Client: The target is the UPF0125 protein Mfla_1143.

Target sequence: MSTKFSIEVAYALPSRQLILKLEVEPGTTAIEAARQSGIADHFEGLDIDTSRLGIFGKQVAATTLLQAGDRVEIYRPLQADPKMARRNRVKQQGASKIRHKTPSVAVRTR

Starting antibody Fv: VH: QITLKESGPTLVKPTQTLTLTCTVSGFSLTDYGVHWIRQPPGKALEWLGVILSNGKKNYNAAFMSRLTITKDNSKNQVVLTMNNMDPVDTATYYCARLLDGGSGLDYWGQGTLVTVSS VL: DIQMTQSPSSLSASVGDRVTITCKASQDIIINLAWYQQKPGKAPKLLIYDASTRFTGVPDRFSGSGYGTDFTFTISSLQPEDIATYFCQQLQQFPYTFGQGTKLEIK

Predicted complex (target, then binder):
């Protein structure tokens, strides 16, 4: 009867992270949520289809079914260097006062 | 030089279908999604939807039943289709892209005014 | 949907004044907020992204701050060319909703 539930999708570089919120249908997998979230449009060269995925700090299969409140974490590619241009383009502002509760993922990026 | 430009009819009769094309230059639709936003005269901006770089779509639920966004990556074109137009849909329609590395729409088309009138 | 409420809806100030506009989100949006300037007959222009980061070419009299649900946009010393309507937008969750706008006039 319930149709959609809320999850988060996160991607982090050493100097920035992004956490997006998304409503998904029952039966949505980790990789489907990452694809639907739009997070790849925030990071040139992020290829979700070749990325390792985690939930709450544990790597999971791409086909893992999600539950309400899950955070899908997209890990950086091991040997790919799609981020070279982005690292040169954006300087993160110094840390603003951080008051949010983020899971174990590192500092947010822009 | 990054550009987006909206084109299509400027006058539409009630119940007709609006089709607008956003033509982009200076970036690839395989790297960037395109968002559609409208603004009724003198009123606030309304986000309509997006077609992401990977082809996935998200539509504002208020328009979802009559809205379709498609693209042709090789032609650098994104197409908005909105069925069953009504005079309240009179607005300037914009396409825009998402800033790489941040949360904001960095480049906008100039907009096209669409008037829905008998 | 996340609703964005701007205050004030309009405001009038003198050249040189400090101007402050607020935007409140109905849900936590972390820093996923942008500020835009729109002059009559023109498309919006991005001023601030990620709540506080100035976009390229934007004068430093424009600034933004905030986290979570309460955000502030400031013009430190108002100039005549700053006559415009200003909008916030959240980018935390689809649909990426806008505030209703703040019309700024010079007295």
């Amino acid at each position: 009867m319930s149709t959609k539930f809320s999850i988060e999708v996160a991607y982090a570089l050493p100097s920035r992270q992004l956490i997006l919120k998304l409503e998904v249908e029952p039966g949505t997998t980790a990789i489907e949520a990452a694809r639907q979230s739009g997070i790849a449009d925030h990071f040139e060269g992020l290829d979700i289809d070749t990325s390792r995925l985690g939930i709450f700090g544990k790597q999971v299969a791409a086909t893992t079914l999600l539950q309400a409140g899950d955070r899908v974490e997209i890990y950086r590619p091991l040997q790919a260097d799609p981020k070279m241009a982005r690292r040169n383009r954006v300087k993160q502002q110094g840390a603003s006062k951080i008051r949010h509760k983020t899971p174990s993922v590192a500092v947010r990026t822009r | 030089q990054i550009t987006l430009k909206e084109s299509g009819p400027t006058l539409v009769k009630p119940t007709q279908t609006l089709t607008l094309t956003c033509t982009v230059s200076g970036f690839s639709l395989t790297d960037y999604g395109v968002h559609w936003i409208r603004q009724p005269p003198g009123k606030a901006l309304e986000w309509l939807g997006v077609i992401l770089s990977n082809g996935k779509k998200n539509y504002n639920a208020a328009f979802m039943s009559r809205l379709t966004i498609t693209k042709d990556n090789s032609k650098n074109q994104v197409v908005l289709t909105m069925n069953n137009m009504d005079p309240v849909d009179t607005a300037t329609y914009y396409c825009a892209r998402l800033l790489d590395g941040g949360s904001g729409l960095d480049y906008w088309g100039q907009g096209t005014l669409v008037t829905v009138s008998s | 949907d996340i609703q964005m409420t701007q205050s004030p809806s309009s405001l009038s100030a003198s050249v040189g004044d400090r101007v402050t506009i607020t935007c409140k989100a109905s849900q936590d949006i972390i820093i996923n907020l942008a500020w835009y300037q729109q002059k009559p007959g023109k498309a919006p222009k991005l001023l601030i992204y990620d709540a506080s980061t100035r976009f390229t070419g934007v004068p430093d009299r424009f600034s933004g701050s905030g986290y979570g649900t309460d955000f502030t946009f400031t013009i430190s010393s108002l100039q005549p060319e700053d006559i415009a309507t200003y909008f916030c937008q959240q980018l935390q969750q689809f649909p990426y909703t806008f505030g209703q706008g703040t019309k700024l006039e010079i007295k």

Consultant: Every structure and outcome here is a computed prediction, untested by experiment.

Client: Numbering sequentially along the heavy chain (HC), light chain (LC) and target, the first trial combines HC p.Asp100Lys, HC p.Ser103Val and LC p.Gln93Glu. What happens?

Consultant: Predicted binding is greatly improved, and this becomes the working design. HC Asp100 hydrogen-bonds to the backbone of target Glu44, but brings two negative charges together. In a shifted pose, lysine instead rests against target Asp41 and bonds to its backbone. HC Val103 packs against target Leu18 and His42, which serine only grazes, while LC residue 93 stays against target Lys21. Less repulsion and fuller packing plausibly help, though no single replacement can take the credit.

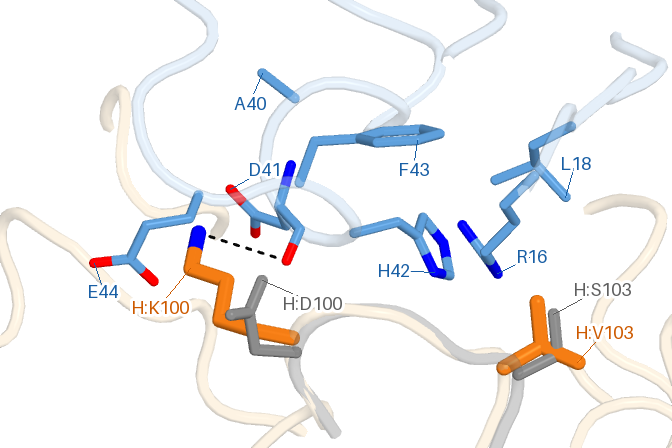
HC p.Asp100Lys and p.Ser103Val near target Leu18, Asp41, His42 and Glu44, with old side chains gray, new ones orange and target residues blue. The close-ups each come from a single predicted structure, whose polar contacts are dashed; a bond that most other predictions lack is treated as absent in the text.

Client: What about HC p.Gly33Arg, HC p.Gly102Tyr and LC p.Glu93Gln?

Consultant: The calculation strongly disfavors them. In the working design, the backbones of HC Gly33 and Gly102 hydrogen-bond to target Asp41 and His42 respectively, and LC Glu93 touches target Lys21. The variant has no reliable placement, so crowding where the glycines approach the target is only an inference.

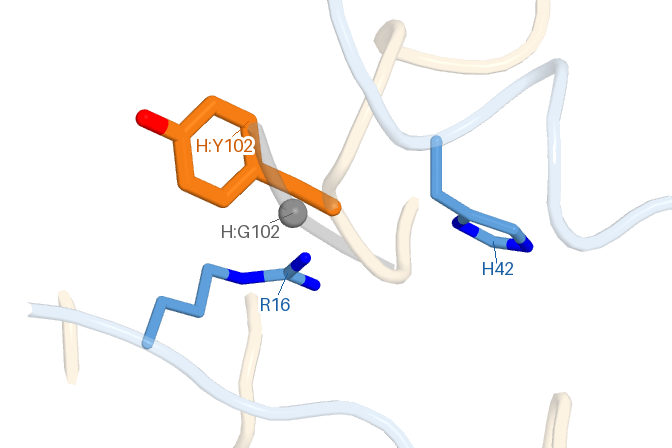
HC p.Gly102Tyr overlaid on the earlier pose, beside target Arg16 and His42.

Client: And HC p.Lys56Arg, HC p.Lys100Tyr and LC p.Glu93Leu?

Consultant: Predicted binding is reduced. HC Lys56 only brushes target Arg35, whereas arginine lies against target Arg35 and Gln36, gaining a salt bridge to Glu32 but also a positive neighbor. HC Tyr100 spreads over target residues Asp41 to Glu44 without lysine's hydrogen bond, and LC Leu93 reaches target Leu22 as well as Lys21. Repulsion and the lost bond may outweigh the extra packing.

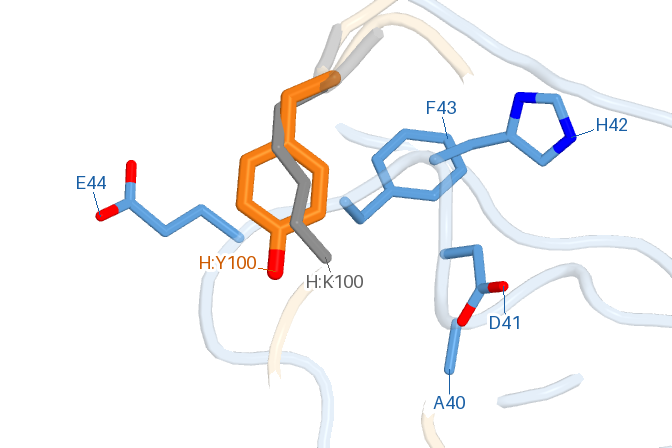
HC p.Lys100Tyr with target Asp41, His42, Phe43 and Glu44.

Client: How does HC p.Val103Tyr fare alone?

Consultant: It is predicted to bind far more weakly. Valine fits against target Leu18 and His42, while tyrosine yields no dependable bound structure. Its ring may be too large for that space.

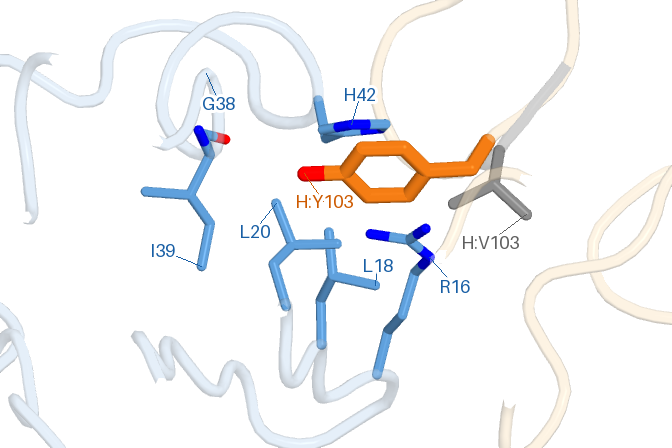
HC p.Val103Tyr overlaid on the earlier pose, near target Leu18, Leu20 and His42.

Client: What comes of HC p.Leu52His, HC p.Gly101Glu and LC p.Asn32Ile?

Consultant: Together they are predicted to be very damaging. HC Leu52 normally covers target Gly38 and Asp41, the HC Gly101 backbone bonds to target Arg16 and His42, and LC Asn32 bonds to the backbone of target Ile19. An isoleucine side chain cannot make that last bond, but without a trustworthy pose the blame cannot be divided.

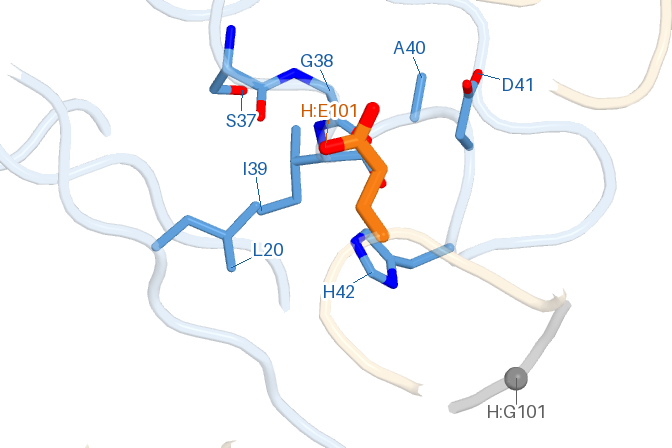
HC p.Gly101Glu overlaid on the earlier pose, near target Leu20, Asp41 and His42.

Client: Suppose the replacements are HC p.Asn54His, p.Lys100Phe and p.Gly101Leu?

Consultant: The modelled interaction gets much weaker, and its geometry is uncertain. All three original residues make hydrogen bonds: HC Asn54 to the backbone of target Arg35, HC Lys100 to that of target Asp41, and HC Gly101 to target Arg16 and His42. Bulkier groups may disturb this polar network.

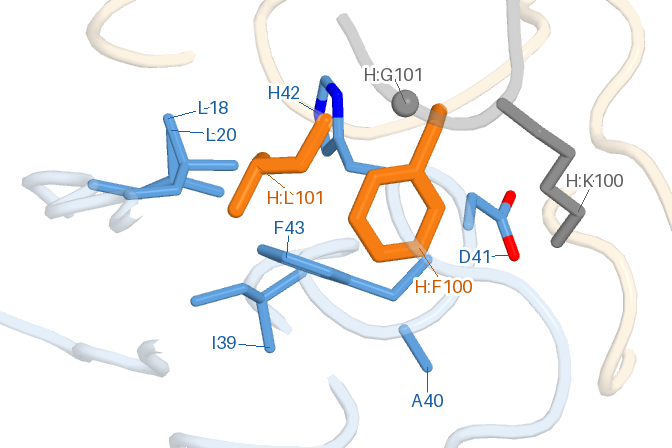
HC p.Lys100Phe and p.Gly101Leu overlaid on the earlier pose, near target Leu18, Asp41 and His42.

Client: What of HC p.Asn54Gly, p.Lys56Arg and p.Lys100Phe?

Consultant: Predicted binding is sharply reduced, with no credible pose. Glycine removes the amide that can bond to the backbone of target Arg35, and phenylalanine has no side-chain donor for that of target Asp41. Arginine replaces a lysine that scarcely reaches target Arg35. Any of these could contribute.

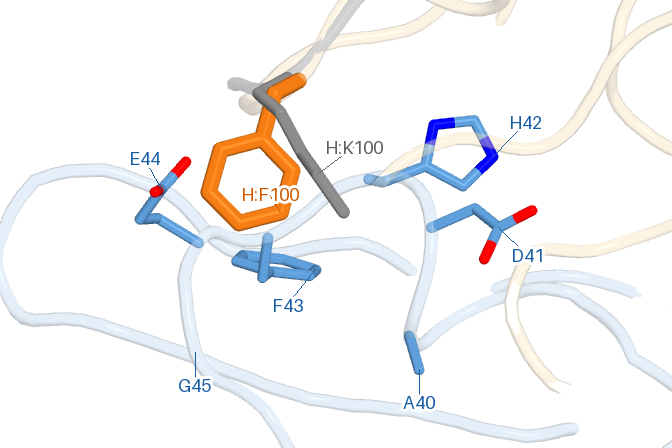
HC p.Lys100Phe overlaid on the earlier pose, near target Asp41, Phe43 and Glu44.

Client: What does LC p.Ile30Asn do?

Consultant: It is heavily disfavored by the calculation. This isoleucine, in the first LC binding loop, makes a hydrophobic contact with target Ile19. A polar amide probably suits that partner poorly, although the variant cannot be placed reliably.

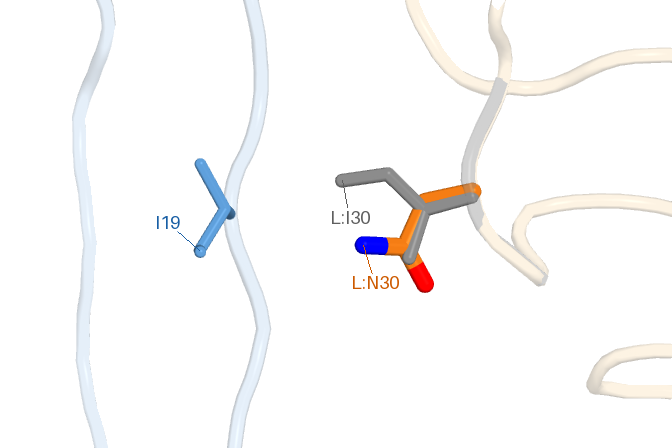
LC p.Ile30Asn overlaid on the earlier pose, beside target Ile19.

Client: How about HC p.Lys100Asp, HC p.Val103Ser and LC p.Ile30Leu?

Consultant: This variant is predicted to bind much more weakly. The pose shifts, and HC Asp100 again bonds to the backbone of target Glu44, close to its negative charge, while also forming a salt bridge with target Arg99. HC Ser103 hardly reaches target Leu18 and His42, whereas LC Leu30 keeps the contact with target Ile19. The HC reversions look the likelier cause, but neither is isolated.

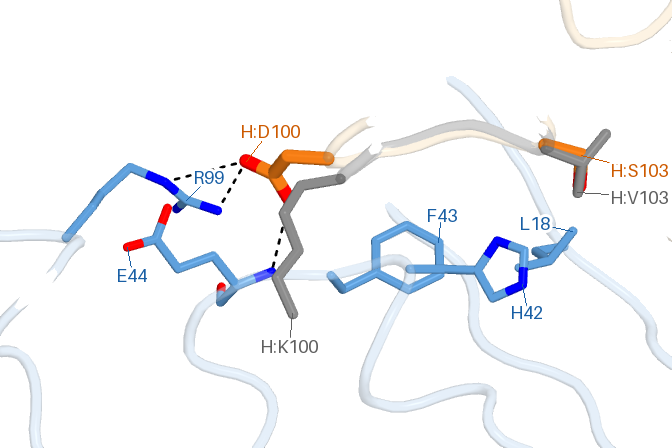
HC p.Lys100Asp and p.Val103Ser near target Leu18, His42, Glu44 and Arg99, with the old binder overlaid on the new pose.

Client: And HC p.Lys100Tyr by itself?

Consultant: Predicted binding is greatly reduced, and no convincing pose emerges. This suggests that lysine's positive charge, or its bond to the backbone of target Asp41, matters beside this acidic stretch. The contacts do not explain why the same tyrosine fares less badly in the earlier combination.

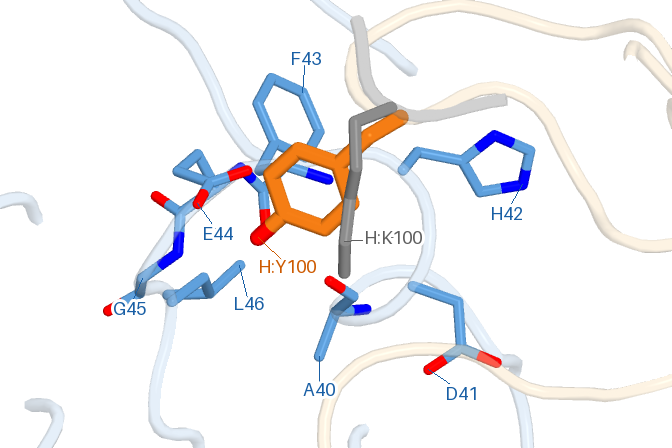
HC p.Lys100Tyr overlaid on the earlier pose, near target Asp41, Phe43 and Glu44.

Client: What is the result of HC p.Leu98Phe?

Consultant: The modelled interaction becomes far weaker. Leucine, in the third HC loop, lies against both target Asp41 and His42, while phenylalanine retains only His42. A flat ring apparently matches this surface less well than a branched side chain.

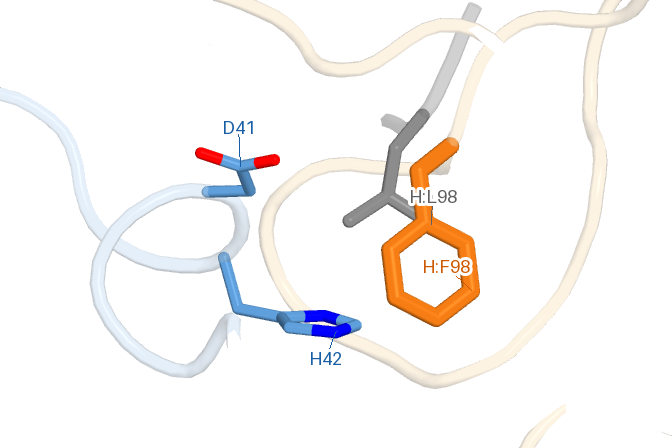
HC p.Leu98Phe with target Asp41 and His42.

Client: Where does HC p.Val103Leu lead?

Consultant: It is predicted to be severely damaging. Leucine touches target Leu18 and His42 just as valine does, so the contacts leave this unexplained. Together with the tyrosine result, it suggests little tolerance for anything larger than valine.

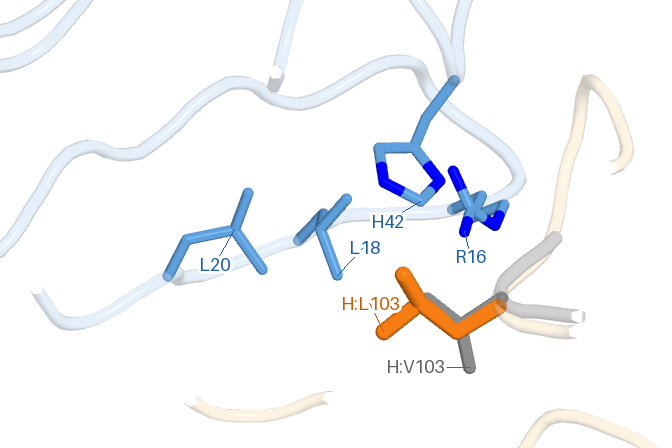
HC p.Val103Leu with target Arg16, Leu18, Leu20 and His42.

Client: What happens with LC p.Phe94Tyr?

Consultant: The variant is predicted to bind more tightly and becomes the working design. Phenylalanine, in the third LC loop, rests on target Ser37. Tyrosine keeps that contact, reaches target Leu22 and hydrogen-bonds to the Ser37 backbone, presumably through its added hydroxyl. Elsewhere, HC Asn58 and the backbone of HC Lys57 gain hydrogen bonds to target Gln36, while HC Val103 loses its packing against target Leu18. The benefit may therefore come partly from adjustments across the interface.

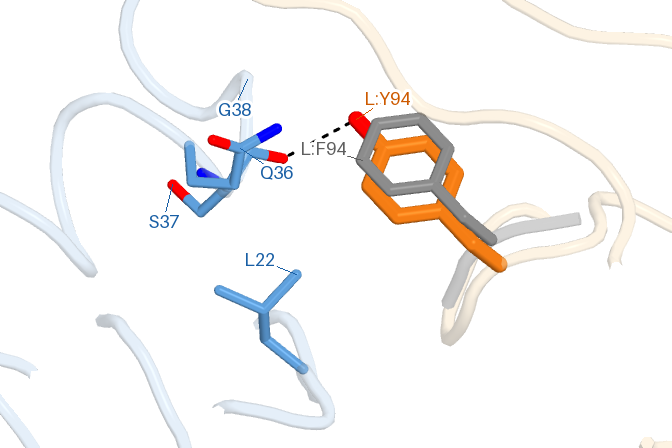
LC p.Phe94Tyr with target Leu22, Gln36, Ser37 and Gly38.

Client: How does HC p.Gly33Asn compare with that design?

Consultant: Predicted binding is markedly reduced, leaving no dependable pose. This glycine in the first HC loop bonds to target Asp41 through its backbone, and adding a side chain probably obstructs that close approach or changes the loop's shape.

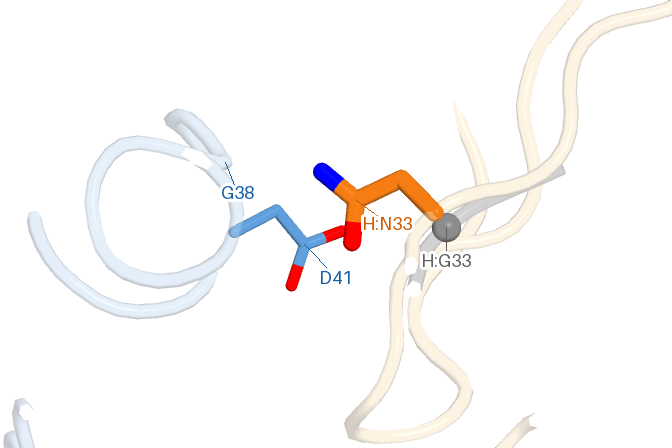
HC p.Gly33Asn overlaid on the earlier pose, beside target Gly38 and Asp41.

Client: What about HC p.Ser53Asp, p.Gly102Tyr and p.Val103Asn?

Consultant: The calculation strongly disfavors the set and cannot settle its placement. HC Ser53 hydrogen-bonds to target Asp41, so aspartate there would probably face a like charge. The other replacements alter residues that hold target His42, HC Gly102 by a backbone bond and HC Val103 by packing. Their separate effects are unknown.

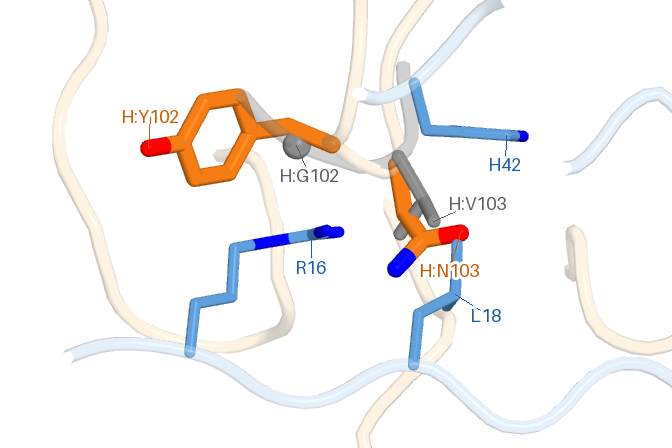
HC p.Gly102Tyr and p.Val103Asn overlaid on the earlier pose, near target Arg16, Leu18 and His42.

Client: And HC p.Gly33Tyr, p.Ser53Thr and p.Gly101Met?

Consultant: Much weaker binding is predicted, with no reliable structure. HC Gly33 and Ser53 both bond to target Asp41, and HC Gly101 to target Arg16 and His42. Threonine keeps a hydroxyl, so bulk at the glycines is the more obvious suspect, though this trial cannot clear threonine.

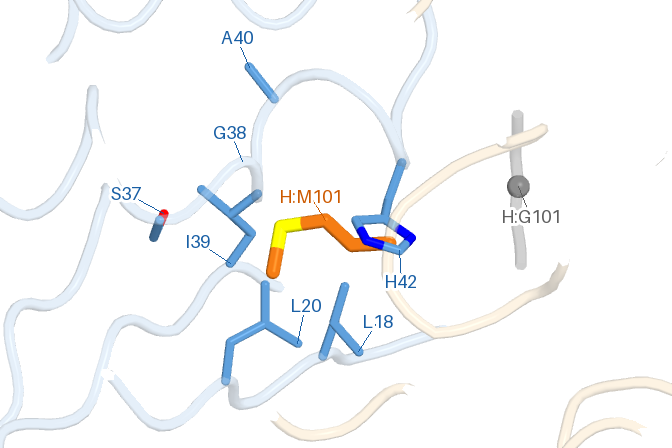
HC p.Gly101Met overlaid on the earlier pose, near target Leu18, Leu20 and His42.

Client: What follows from HC p.Lys56Ser, p.Asn58Val and p.Gly102Asp?

Consultant: They are predicted to be highly damaging, so the working design stands. Serine shortens a side chain that now rests on target Arg35, valine removes the amide available to target Gln36, and aspartate adds bulk and charge where glycine bonds to target His42. With the pose uncertain, each is only a possible cause.

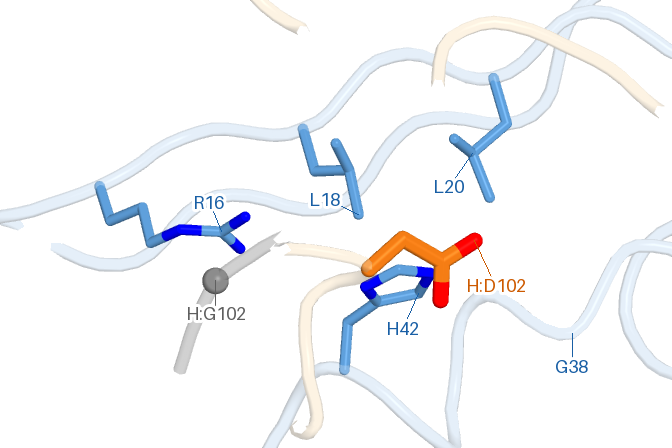
HC p.Gly102Asp overlaid on the earlier pose, near target Arg16, Leu18 and His42.

Client: Which design is best overall?

Consultant: The one carrying HC p.Asp100Lys, HC p.Ser103Val, LC p.Gln93Glu and LC p.Phe94Tyr. Its predicted binding is greatly improved over the start, and its interface is modelled with confidence.

Final design: VH: QITLKESGPTLVKPTQTLTLTCTVSGFSLTDYGVHWIRQPPGKALEWLGVILSNGKKNYNAAFMSRLTITKDNSKNQVVLTMNNMDPVDTATYYCARLLKGGVGLDYWGQGTLVTVSS VL: DIQMTQSPSSLSASVGDRVTITCKASQDIIINLAWYQQKPGKAPKLLIYDASTRFTGVPDRFSGSGYGTDFTFTISSLQPEDIATYFCQQLQEYPYTFGQGTKLEIK

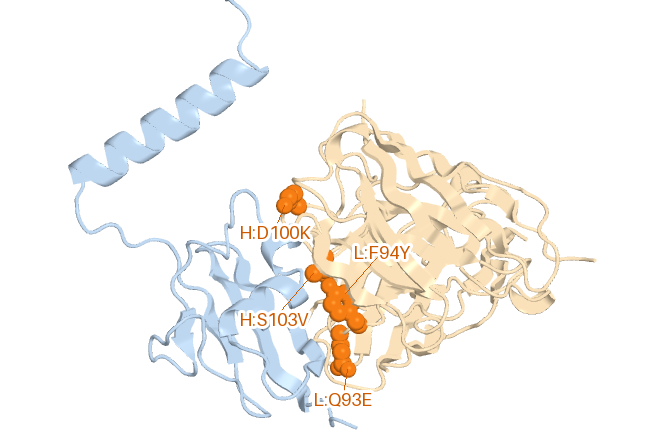
The whole final complex, with the target pale blue, the binder pale orange and side chains that differ from the start as orange spheres.

Client: What does this target want from a binder?

Consultant: The predictions favor a close, hydrogen-bonded fit around target Asp41 and His42. HC Gly33, Gly101 and Gly102 supply backbone bonds, HC Ser53 a small hydroxyl, and HC Leu52, Leu98 and Val103 aliphatic packing. At HC position 100 they favor lysine, which in the final design bonds to the backbones of target Ala40, Asp41 and Phe43.

They also favor hydrophobic LC Ile30 against target Ile19, and the hydroxyl-bearing ring of LC Tyr94 at target Leu22 and Ser37. Polar contacts complete the site: HC Asn54 and Asn58 with target Arg35 and Gln36, LC Asn32 and Gln92 with the target strand around Ile19, and LC Asp50 in a salt bridge with target Arg16. LC Glu93 is carried along without separate evidence of benefit, and sits near the like charge of target Glu23.

The predictions argue against enlarging HC Leu98 or Val103, making LC Ile30 polar, or placing an acid or aromatic ring at HC position 100. They also favor leaving the three HC glycines alone, although only Gly33 is tested in isolation.